# Side-chain swaps in a minibinder against a Capnocytophaga YopX domain protein

The site on this target, a YopX protein domain-containing protein from Capnocytophaga, posed a mixed chemical problem. Aromatic rings and aliphatic side chains lay among charged and polar groups, so a binder had to cover the greasy surfaces while leaving the polar ones with water or another partner. The structures and binding effects described here may be plausible, but all were computed rather than measured.

Target sequence: MHPYIKNILENYTYPTIKSIAYPNGDMLVLQGQWLGEEYHLRILCQSTLDSYFKYNEADYVSNLYPQKVAENDQYEVYGGECSWEGDGFIYIINKESSELLWFLFLDNSEYFKEAYFEDTNHIIAHSELNLRLRIPINAPEKLSVIK

Starting binder, 81 residues: MKIDENYVSVPVSLWDEETGRPSDPIIFLIPKDVEGDVKKVKEFIEKVLSKLSDEEIKKLQKKGVFYANPEGDEFDIIYFN

A model of the two together, with the target as the first chain:
């Protein structure tokens, strides 16, 4: 587990950049914004938490208040409130290993307190601004916004 | 956008005084063999950003990337839809 990932999970903080972070410190930078009533979300580029923290202020972080929002035999799904207004997150823990699969962070989404398993490999997450995401558990880079 | 494998994508967030939080990042594409020189890269980023107007910075934050080579003091901006 990358040291920055360990710090995120131990101190409940995440850098204020829309992204998907992985246990090895890889990071997909996202772009997301409302265009009217439609949320547009896309992958902007691939980077790393190492590169991020080399060139960005370490205190540009949001505090996280995680709660378990869904669970099945294999996975625990966490979401919850953040210290910055409008921020939202979802992360997945493997129950047997207690290891992170990935961490999703967005702003202008509001917090995610609702999720469920569509099947064993997909979750549906719902934010307080009615942003709905379909996320392949083993391929979160293929997430999509759904109606 | 497809990124040349010889580059590393470096997101850089600026403080947004209007919102009181960090802005959406500007993406800098830095050659892999230069990226490890953190001081040189930081100085170049600061130098280049100081030359941009607020309007240009906002455009880059939404739909642009910065090709930057600190070794040659070169840069190029590519905007995308």
């Amino acid at each position: 587990m990358h040291p920055y990932i360990k710090n995120i999970l131990e101190n409940y903080t995440y850098p204020t950049i829309k992204s998907i972070a992985y246990p090895n410190g890889d990071m997909l930078v996202l772009q997301g914004q409302w265009l009217g009533e439609e949320y547009h979300l896309r992958i902007l580029c691939q980077s790393t938490l190492d590169s991020y923290f080399k060139y960005n202020e370490a205190d540009y972080v949001s505090n996280l208040y995680p709660q378990k929002v869904a669970e099945n035999d294999q996975y625990e799904v966490y979401g919850g409130e953040c210290s910055w207004e409008g921020d939202g997150f979802i992360y997945i823990i493997n129950k047997e290993s207690s290891e992170l699969l990935w961490f999703l962070f967005l702003d202008n989404s509001e917090y995610f307190k609702e999720a469920y398993f569509e099947d064993t490999n997909h979750i549906i997450a719902h934010s307080e601004l009615n942003l709905r995401l379909r996320i392949p558990i083993n391929a979160p880079e293929k997430l999509s916004v759904i109606k | 956008m497809k990124i040349d494998e010889n580059y590393v994508s470096v997101p850089v967030s600026l403080w947004d005084e209007e919102t009181g939080r960090p802005s959406d990042p500007i993406i800098f594409l830095i050659p892999k063999d230069v990226e490890g020189d953190v001081k040189k890269v930081k100085e170049f980023i600061e130098k280049v950003l100081s030359k941009l107007s607020d309007e240009e910075i906002k455009k880059l934050q939404k739909k642009g990337v910065f090709y930057a080579n600190p070794e040659g003091d070169e840069f190029d901006i590519i905007y995308f839809n």

In the starting model, the binder's first strand made backbone hydrogen bonds to target Ser47 and Asn56, and its first helix rested against target Tyr55. Each variant was compared with the reference, meaning the best design up to that point, and its swaps were carried forward only if it ranked higher.

## 1. K62I

With K62I in its second helix, the binder was predicted to bind the target as before. Binder Lys62 had hydrogen-bonded to target Gln31 through its backbone, and isoleucine did the same. Such a bond needs no particular side chain, which probably explained the tolerance. The starting design remained the reference.

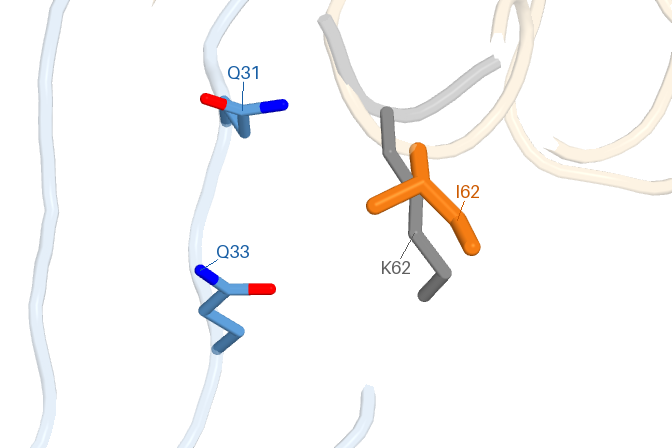
K62I beside target Gln31 and Gln33, with the old side chain in gray, the new one in orange and target residues in blue. Only one of the repeated predictions is pictured each time, with dashes for its possible hydrogen bonds; the description keeps to bonds found in a majority of the models.

## 2. V8Y

When V8Y was introduced into the first strand of the reference, predicted binding held steady. Binder Val8 had only grazed target Ser51, and the much larger tyrosine merely brushed Ser51 and Tyr55. The ring apparently found little surface to bury, and the swap was set aside.

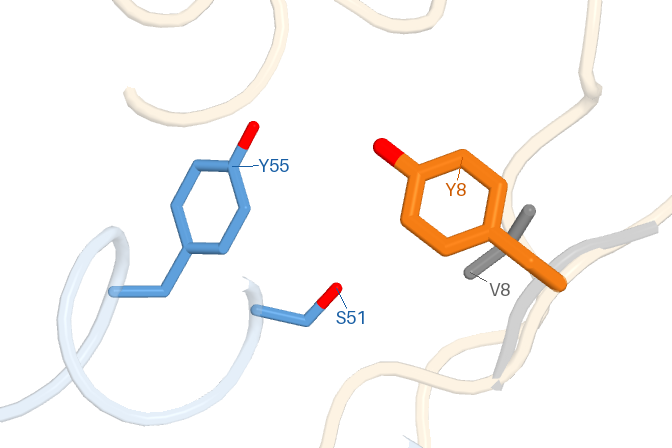
V8Y with target Ser51 and Tyr55.

## 3. V12T

The modelled interface after V12T, also in the first strand, was less stable. Binder Val12 had lightly touched target Tyr55 and Asn56, whereas threonine reached only Asn56. Elsewhere, binder Ser9, Pro11 and Phe80 lost their packing against target Cys45, Val29 and Arg42, respectively. Trading a methyl for a hydroxyl may have disturbed how the strand was seated. Valine stayed.

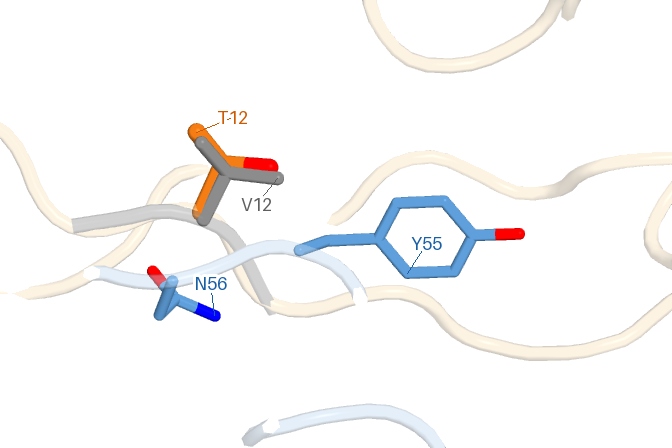
V12T with target Tyr55 and Asn56.

## 4. R21K

Carrying R21K in its second strand, the binder was expected to bind about as readily as before. Lysine preserved arginine's contact with target Trp84 and its salt bridge to Asp87, and added hydrogen bonds to the target backbone at Glu85 and Asp107. Binder Pro22 and Gln61 also gained contacts with target Thr16 and Gln31, respectively. These additions brought no clear benefit, suggesting that either long, positive side chain sufficed. Arginine was retained.

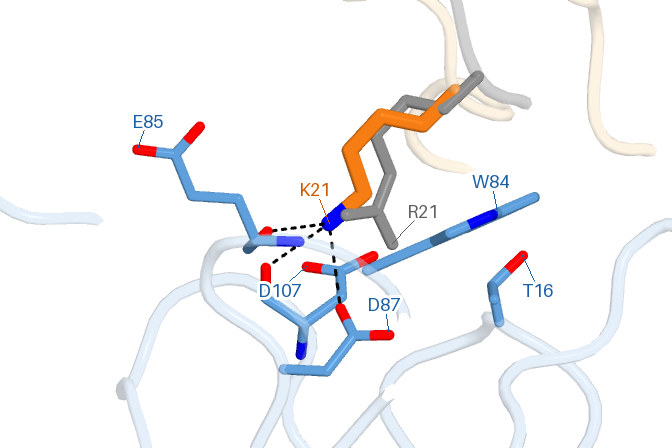
R21K with target Thr16, Trp84, Glu85, Asp87 and Asp107.

## 5. S13L

When S13L was placed in the first strand, predicted binding improved. Binder Ser13 had offered only a backbone hydrogen bond to target Asn56. Leucine kept that bond and also nestled against target Ile17, Tyr52 and Tyr60. The gain likely came from burying a hydrophobic patch that serine was too small and polar to cover. This variant became the reference.

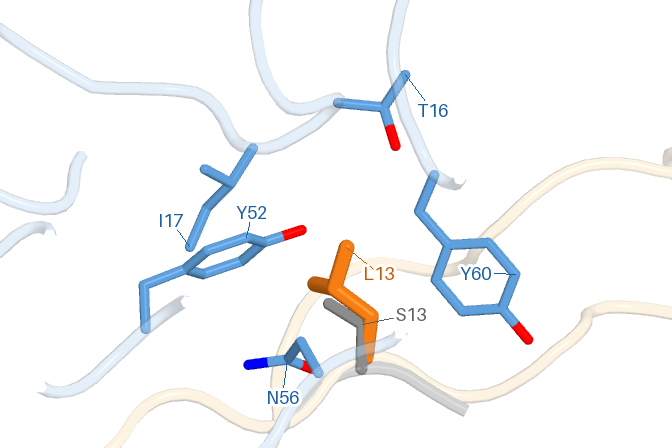
S13L with target Thr16, Ile17, Tyr52, Asn56 and Tyr60.

## 6. W15I and V41L

After W15I in the first strand and V41L in the first helix, the interface was predicted to be far less stable. Binder residue 15 still met target Tyr60, and residue 41 still met target Tyr55. Along the binder helix, however, Val38 lost contact with Tyr55 while Ile45 gained it, and binder Leu13 picked up target Asn56.

Isoleucine offered less surface than tryptophan, and the larger leucine may have shifted the helix, but this variant could not divide the blame. Neither swap was kept.

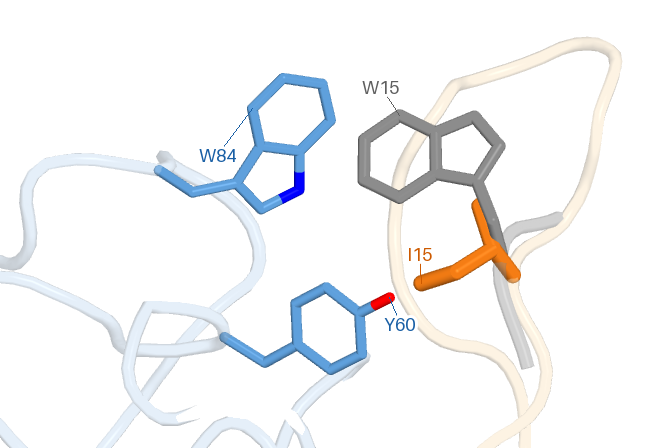
W15I with target Tyr60 and Trp84.

## 7. K62Y

With K62Y in the second helix, the binder's predicted hold on the target was essentially unchanged. Tyrosine made the same backbone hydrogen bond to target Gln31 as lysine, and its ring added no lasting contact. As with isoleucine, the side chain seemed to matter little, and the reference kept Lys62.

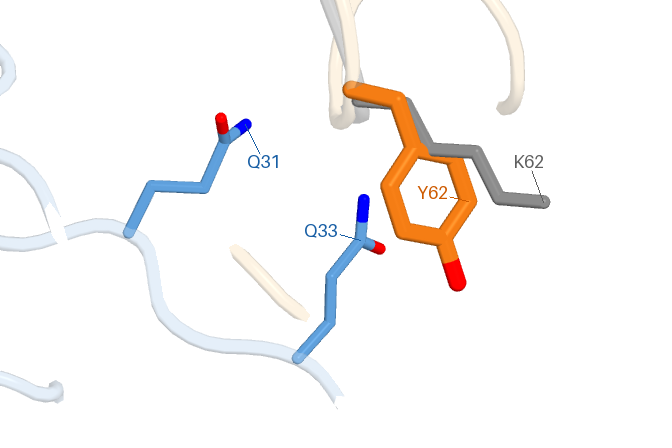
K62Y with target Gln31 and Gln33.

## 8. L13K

When L13K entered the first strand of the reference, computed binding declined. Lysine kept the backbone bond to target Asn56 and the contact with Tyr52. It also lay against target Thr16 and Asn56 and hydrogen-bonded to the Thr16 backbone, but gave up leucine's contacts with Ile17 and Tyr60. A charged tip was probably a poor exchange for covering those hydrophobic surfaces. Leucine stayed.

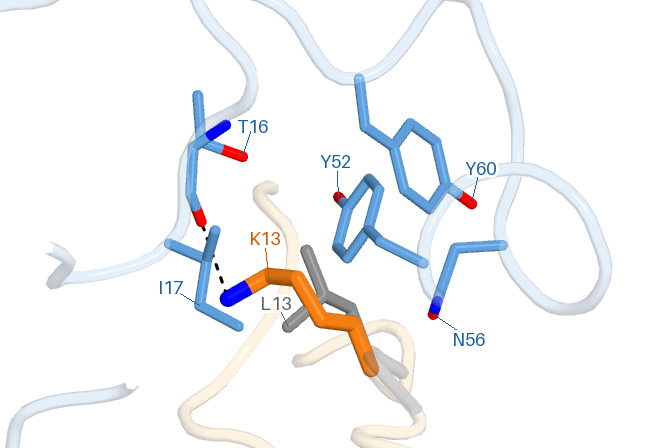
L13K with target Thr16, Ile17, Tyr52, Asn56 and Tyr60.

## 9. W15V

The modelled interface after the first-strand swap W15V was less stable. Valine still touched target Tyr60, and binder Leu13 gained contact with target Asn56. A small branched side chain presumably could not replace the broad face of an indole ring. That reading also fitted the variant containing W15I, though it did not establish why that loss was larger. Trp15 was retained.

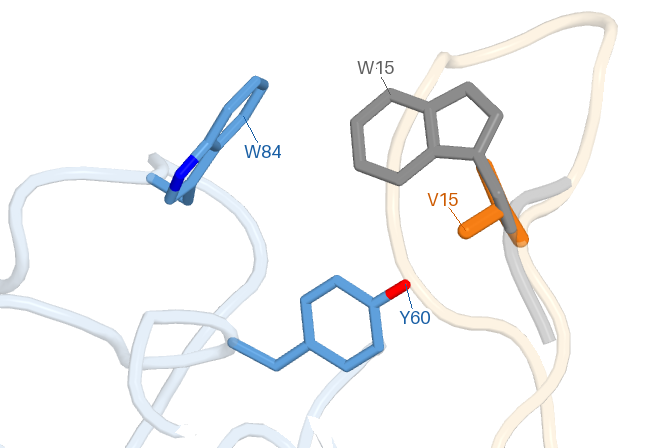
W15V with target Tyr60 and Trp84.

## 10. V10Y

Bearing V10Y in its first strand, the binder was predicted to bind less readily. Valine had rested against target Tyr55, and tyrosine extended this contact to Ser51. Binder Ser9, Pro11 and Leu13 gained contacts with target Gln46, Tyr52 and Asn56, respectively. However, Ser9 left target Cys45, and binder Glu35 lost its backbone hydrogen bond to Tyr55. The bulky ring may have unsettled an already close fit, and the swap was dropped.

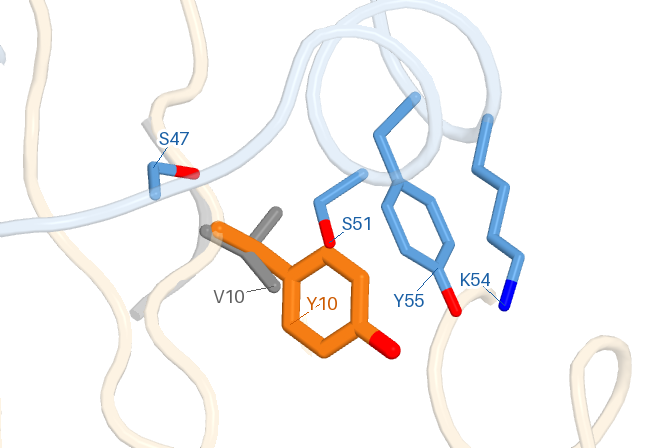
V10Y with target Ser47, Ser51, Lys54 and Tyr55.

## 11. F80Y

When F80Y was made in the loop near the binder's C-terminus, predicted binding stayed level. Phenylalanine had lain against target Arg42 and Leu44, whereas tyrosine only skimmed Leu44. The looser contact carried no evident cost, so this packing may have contributed little. The reference kept Phe80.

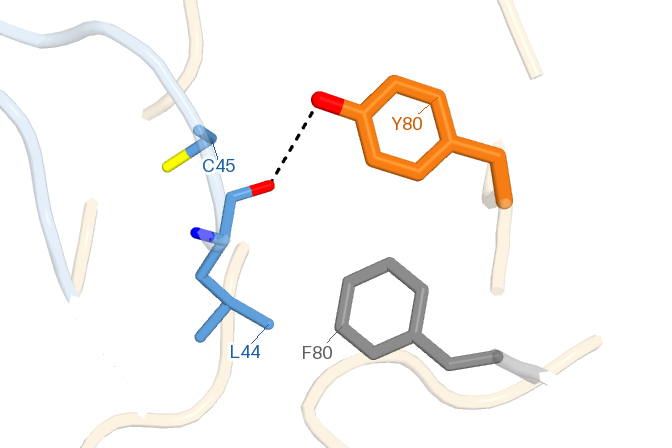
F80Y with target Leu44 and Cys45, the old binder superimposed on the new pose.

## 12. D76E

The interface after D76E, in the binder's fifth strand, was predicted to be more stable. Neither aspartate nor glutamate made a persistent contact with the target, so the contacts did not explain the gain. The swap, which kept the negative charge and added a methylene group, joined S13L in the new reference.

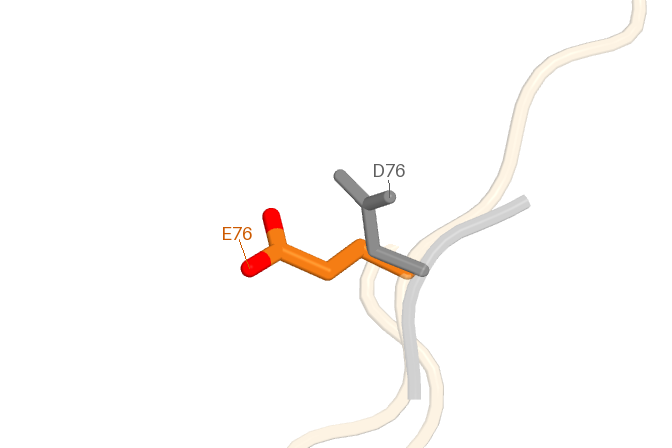
D76E, with no target residue near enough to be drawn.

## 13. D24P

With D24P in the loop after its second strand, the binder was expected to bind less readily. Binder Asp24 had formed a salt bridge with target Lys18 while sitting near the like-charged Asp107. Proline made no sustained target contact, although binder Arg21 gained a hydrogen bond to the backbone of target Glu85. Losing the bridge probably outweighed any relief from repulsion, and proline may also have constrained the loop. Aspartate stayed.

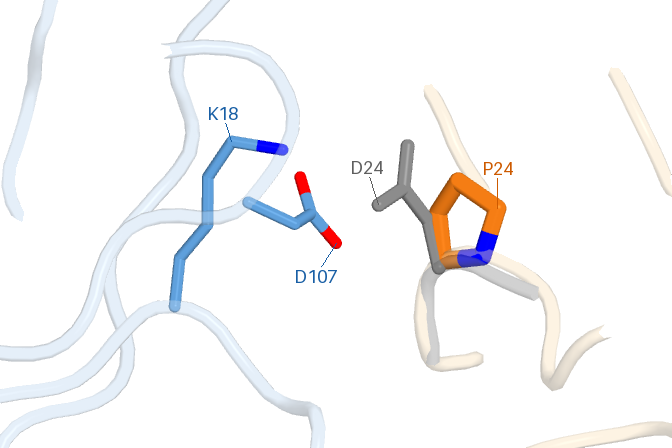
D24P with target Lys18 and Asp107.

## 14. K42R

When K42R was introduced into the first helix, computed binding held steady. Arginine lay against target Tyr55 as lysine had, and added a hydrogen bond to the backbone of target Lys54. Both side chains have a hydrocarbon stem suited to an aromatic face, and the new bond may have done little more than replace one to water. The swap was not carried forward.

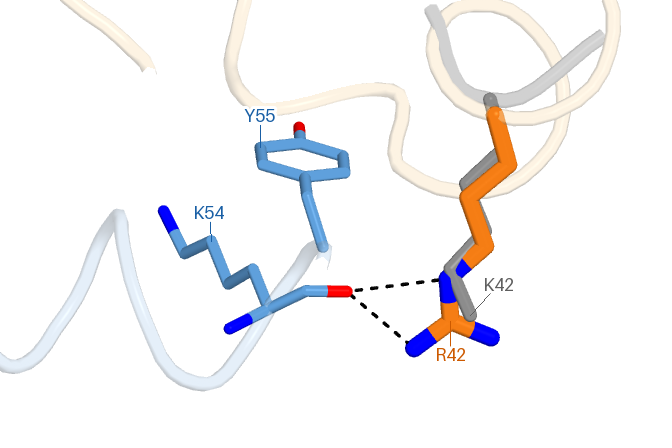
K42R with target Lys54 and Tyr55.

## 15. V10Y

The modelled interface after V10Y, this time on the reference containing D76E, was less stable. Tyrosine reached target Ser51 and Lys54 as well as valine's partner Tyr55, and neighbouring binder residues again gained contacts. Yet the same losses recurred: binder Ser9 against target Cys45, and the backbone bond from binder Glu35 to target Tyr55. The repeat supported the idea that the ring was too large here, and Val10 remained.

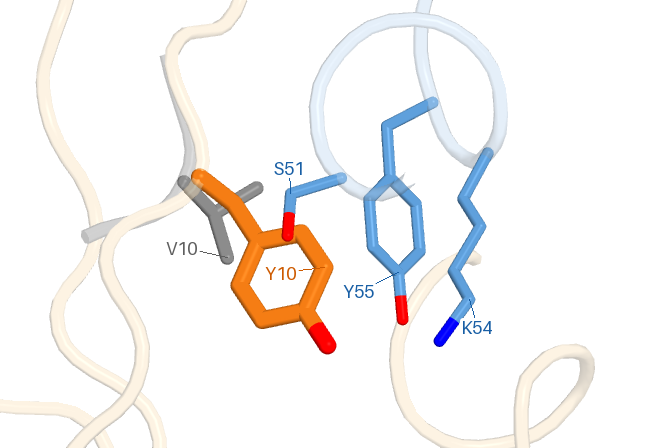
V10Y with target Ser51, Lys54 and Tyr55.

## 16. S9A and F66I

With S9A in its first strand and F66I in its fourth, the binder was predicted to bind more readily. Alanine kept the backbone hydrogen bond to target Ser47, but shed serine's packing against Cys45 and its bond to the Gln46 backbone. Binder residue 66 had no regular contact with the target before or after.

Meanwhile, binder Met1 formed a backbone-to-backbone hydrogen bond with target Leu44. A better-seated N-terminus may have contributed, but neither swap was tested alone and neither could take the credit. Both passed into the reference.

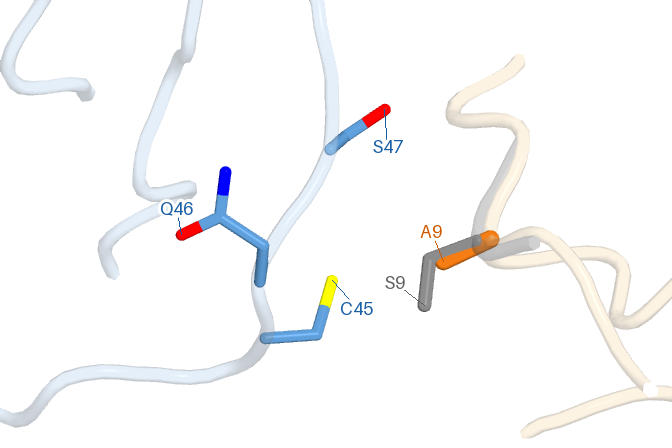
S9A with target Cys45, Gln46 and Ser47.

## 17. L13M

When L13M was placed in the first strand, predicted binding was about the same. Methionine preserved leucine's contacts with target Ile17, Tyr52 and Tyr60 and its backbone bond to Asn56, and also leaned against Asn56. Set beside serine and lysine, this suggested that the patch favored a sizeable uncharged, hydrophobic side chain, with some latitude in shape. Leucine remained in the reference.

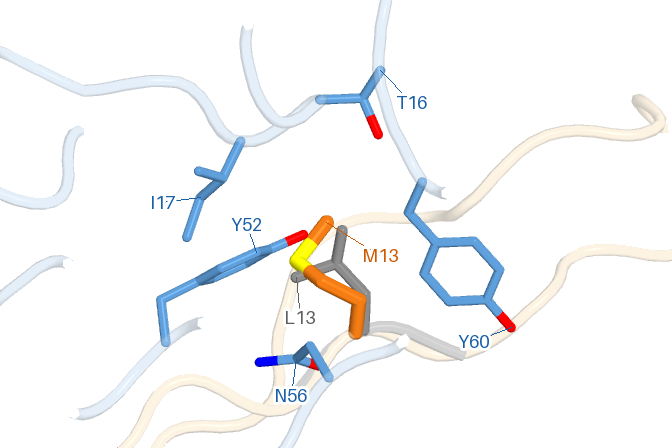
L13M with target Thr16, Ile17, Tyr52, Asn56 and Tyr60.

## 18. K62T

The computed interface after K62T, in the second helix, was about as stable as before. Threonine maintained the backbone hydrogen bond to target Gln31. Charged, aliphatic, aromatic and small polar residues had all fared alike here, consistent with a contact that relied on the main chain. The swap was not adopted.

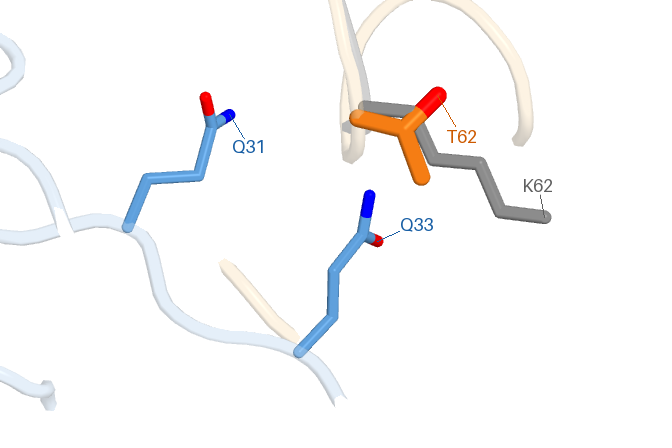
K62T with target Gln31 and Gln33.

## 19. P22M and F80Q

Carrying P22M in its second strand and F80Q near its C-terminus, the binder was predicted to bind less readily. Methionine touched target Tyr60 as proline had, but binder Leu13 lost its contact with that ring. Glutamine gave up phenylalanine's packing against target Arg42 and Leu44, and the bond from binder Met1 to Leu44 disappeared. New contacts from binder Pro11 to target Val29 and from binder Lys62 to target Arg42 evidently did not compensate. Either swap, or both, could have been responsible, and neither was kept.

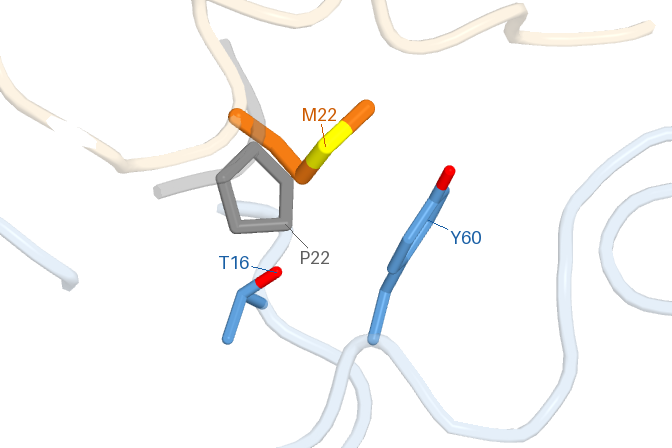
P22M with target Thr16 and Tyr60.

## The resulting design

The best design overall was variant 16, which combined S9A, S13L, F66I and D76E. It ranked far above the start, and its interface was predicted with confidence.

Final sequence: MKIDENYVAVPVLLWDEETGRPSDPIIFLIPKDVEGDVKKVKEFIEKVLSKLSDEEIKKLQKKGVIYANPEGDEFEIIYFN

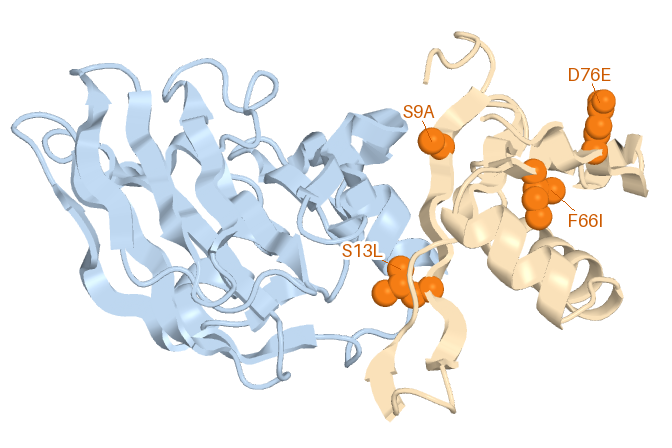
The whole final complex, with the target in pale blue, the binder in pale orange and the side chains that differ from the start as orange spheres.

## What the target wanted from a binder

The predictions favored a first strand held by backbone hydrogen bonds to target Ser47 and Asn56 and lined with well-fitted hydrophobic side chains. Leucine or methionine at binder position 13 covered target Ile17, Tyr52 and Tyr60, and the broad ring of binder Trp15 also met Tyr60. Compact valines were preferred at binder positions 10 and 12. Around target Tyr55, the best design kept binder Val38, Val41 and Lys42, with arginine an equal alternative at 42.

At the charged parts of the site, the models favored binder Asp24 opposite target Lys18, and accepted arginine or lysine at binder position 21 opposite target Trp84 and Asp87. Binder position 62 tolerated every side chain tried, and positions 8 and 80 accepted tyrosine. D76E and the pair S9A and F66I were favored without making new target contacts of their own.

The predictions argued against serine or lysine at binder position 13, a small branched residue at 15, tyrosine at 10, threonine at 12, proline at 24, and P22M together with F80Q. Extra contacts alone did not reliably help, and the predictions favored covering the target's hydrophobic patch while keeping the surrounding backbone bonds and salt bridges intact.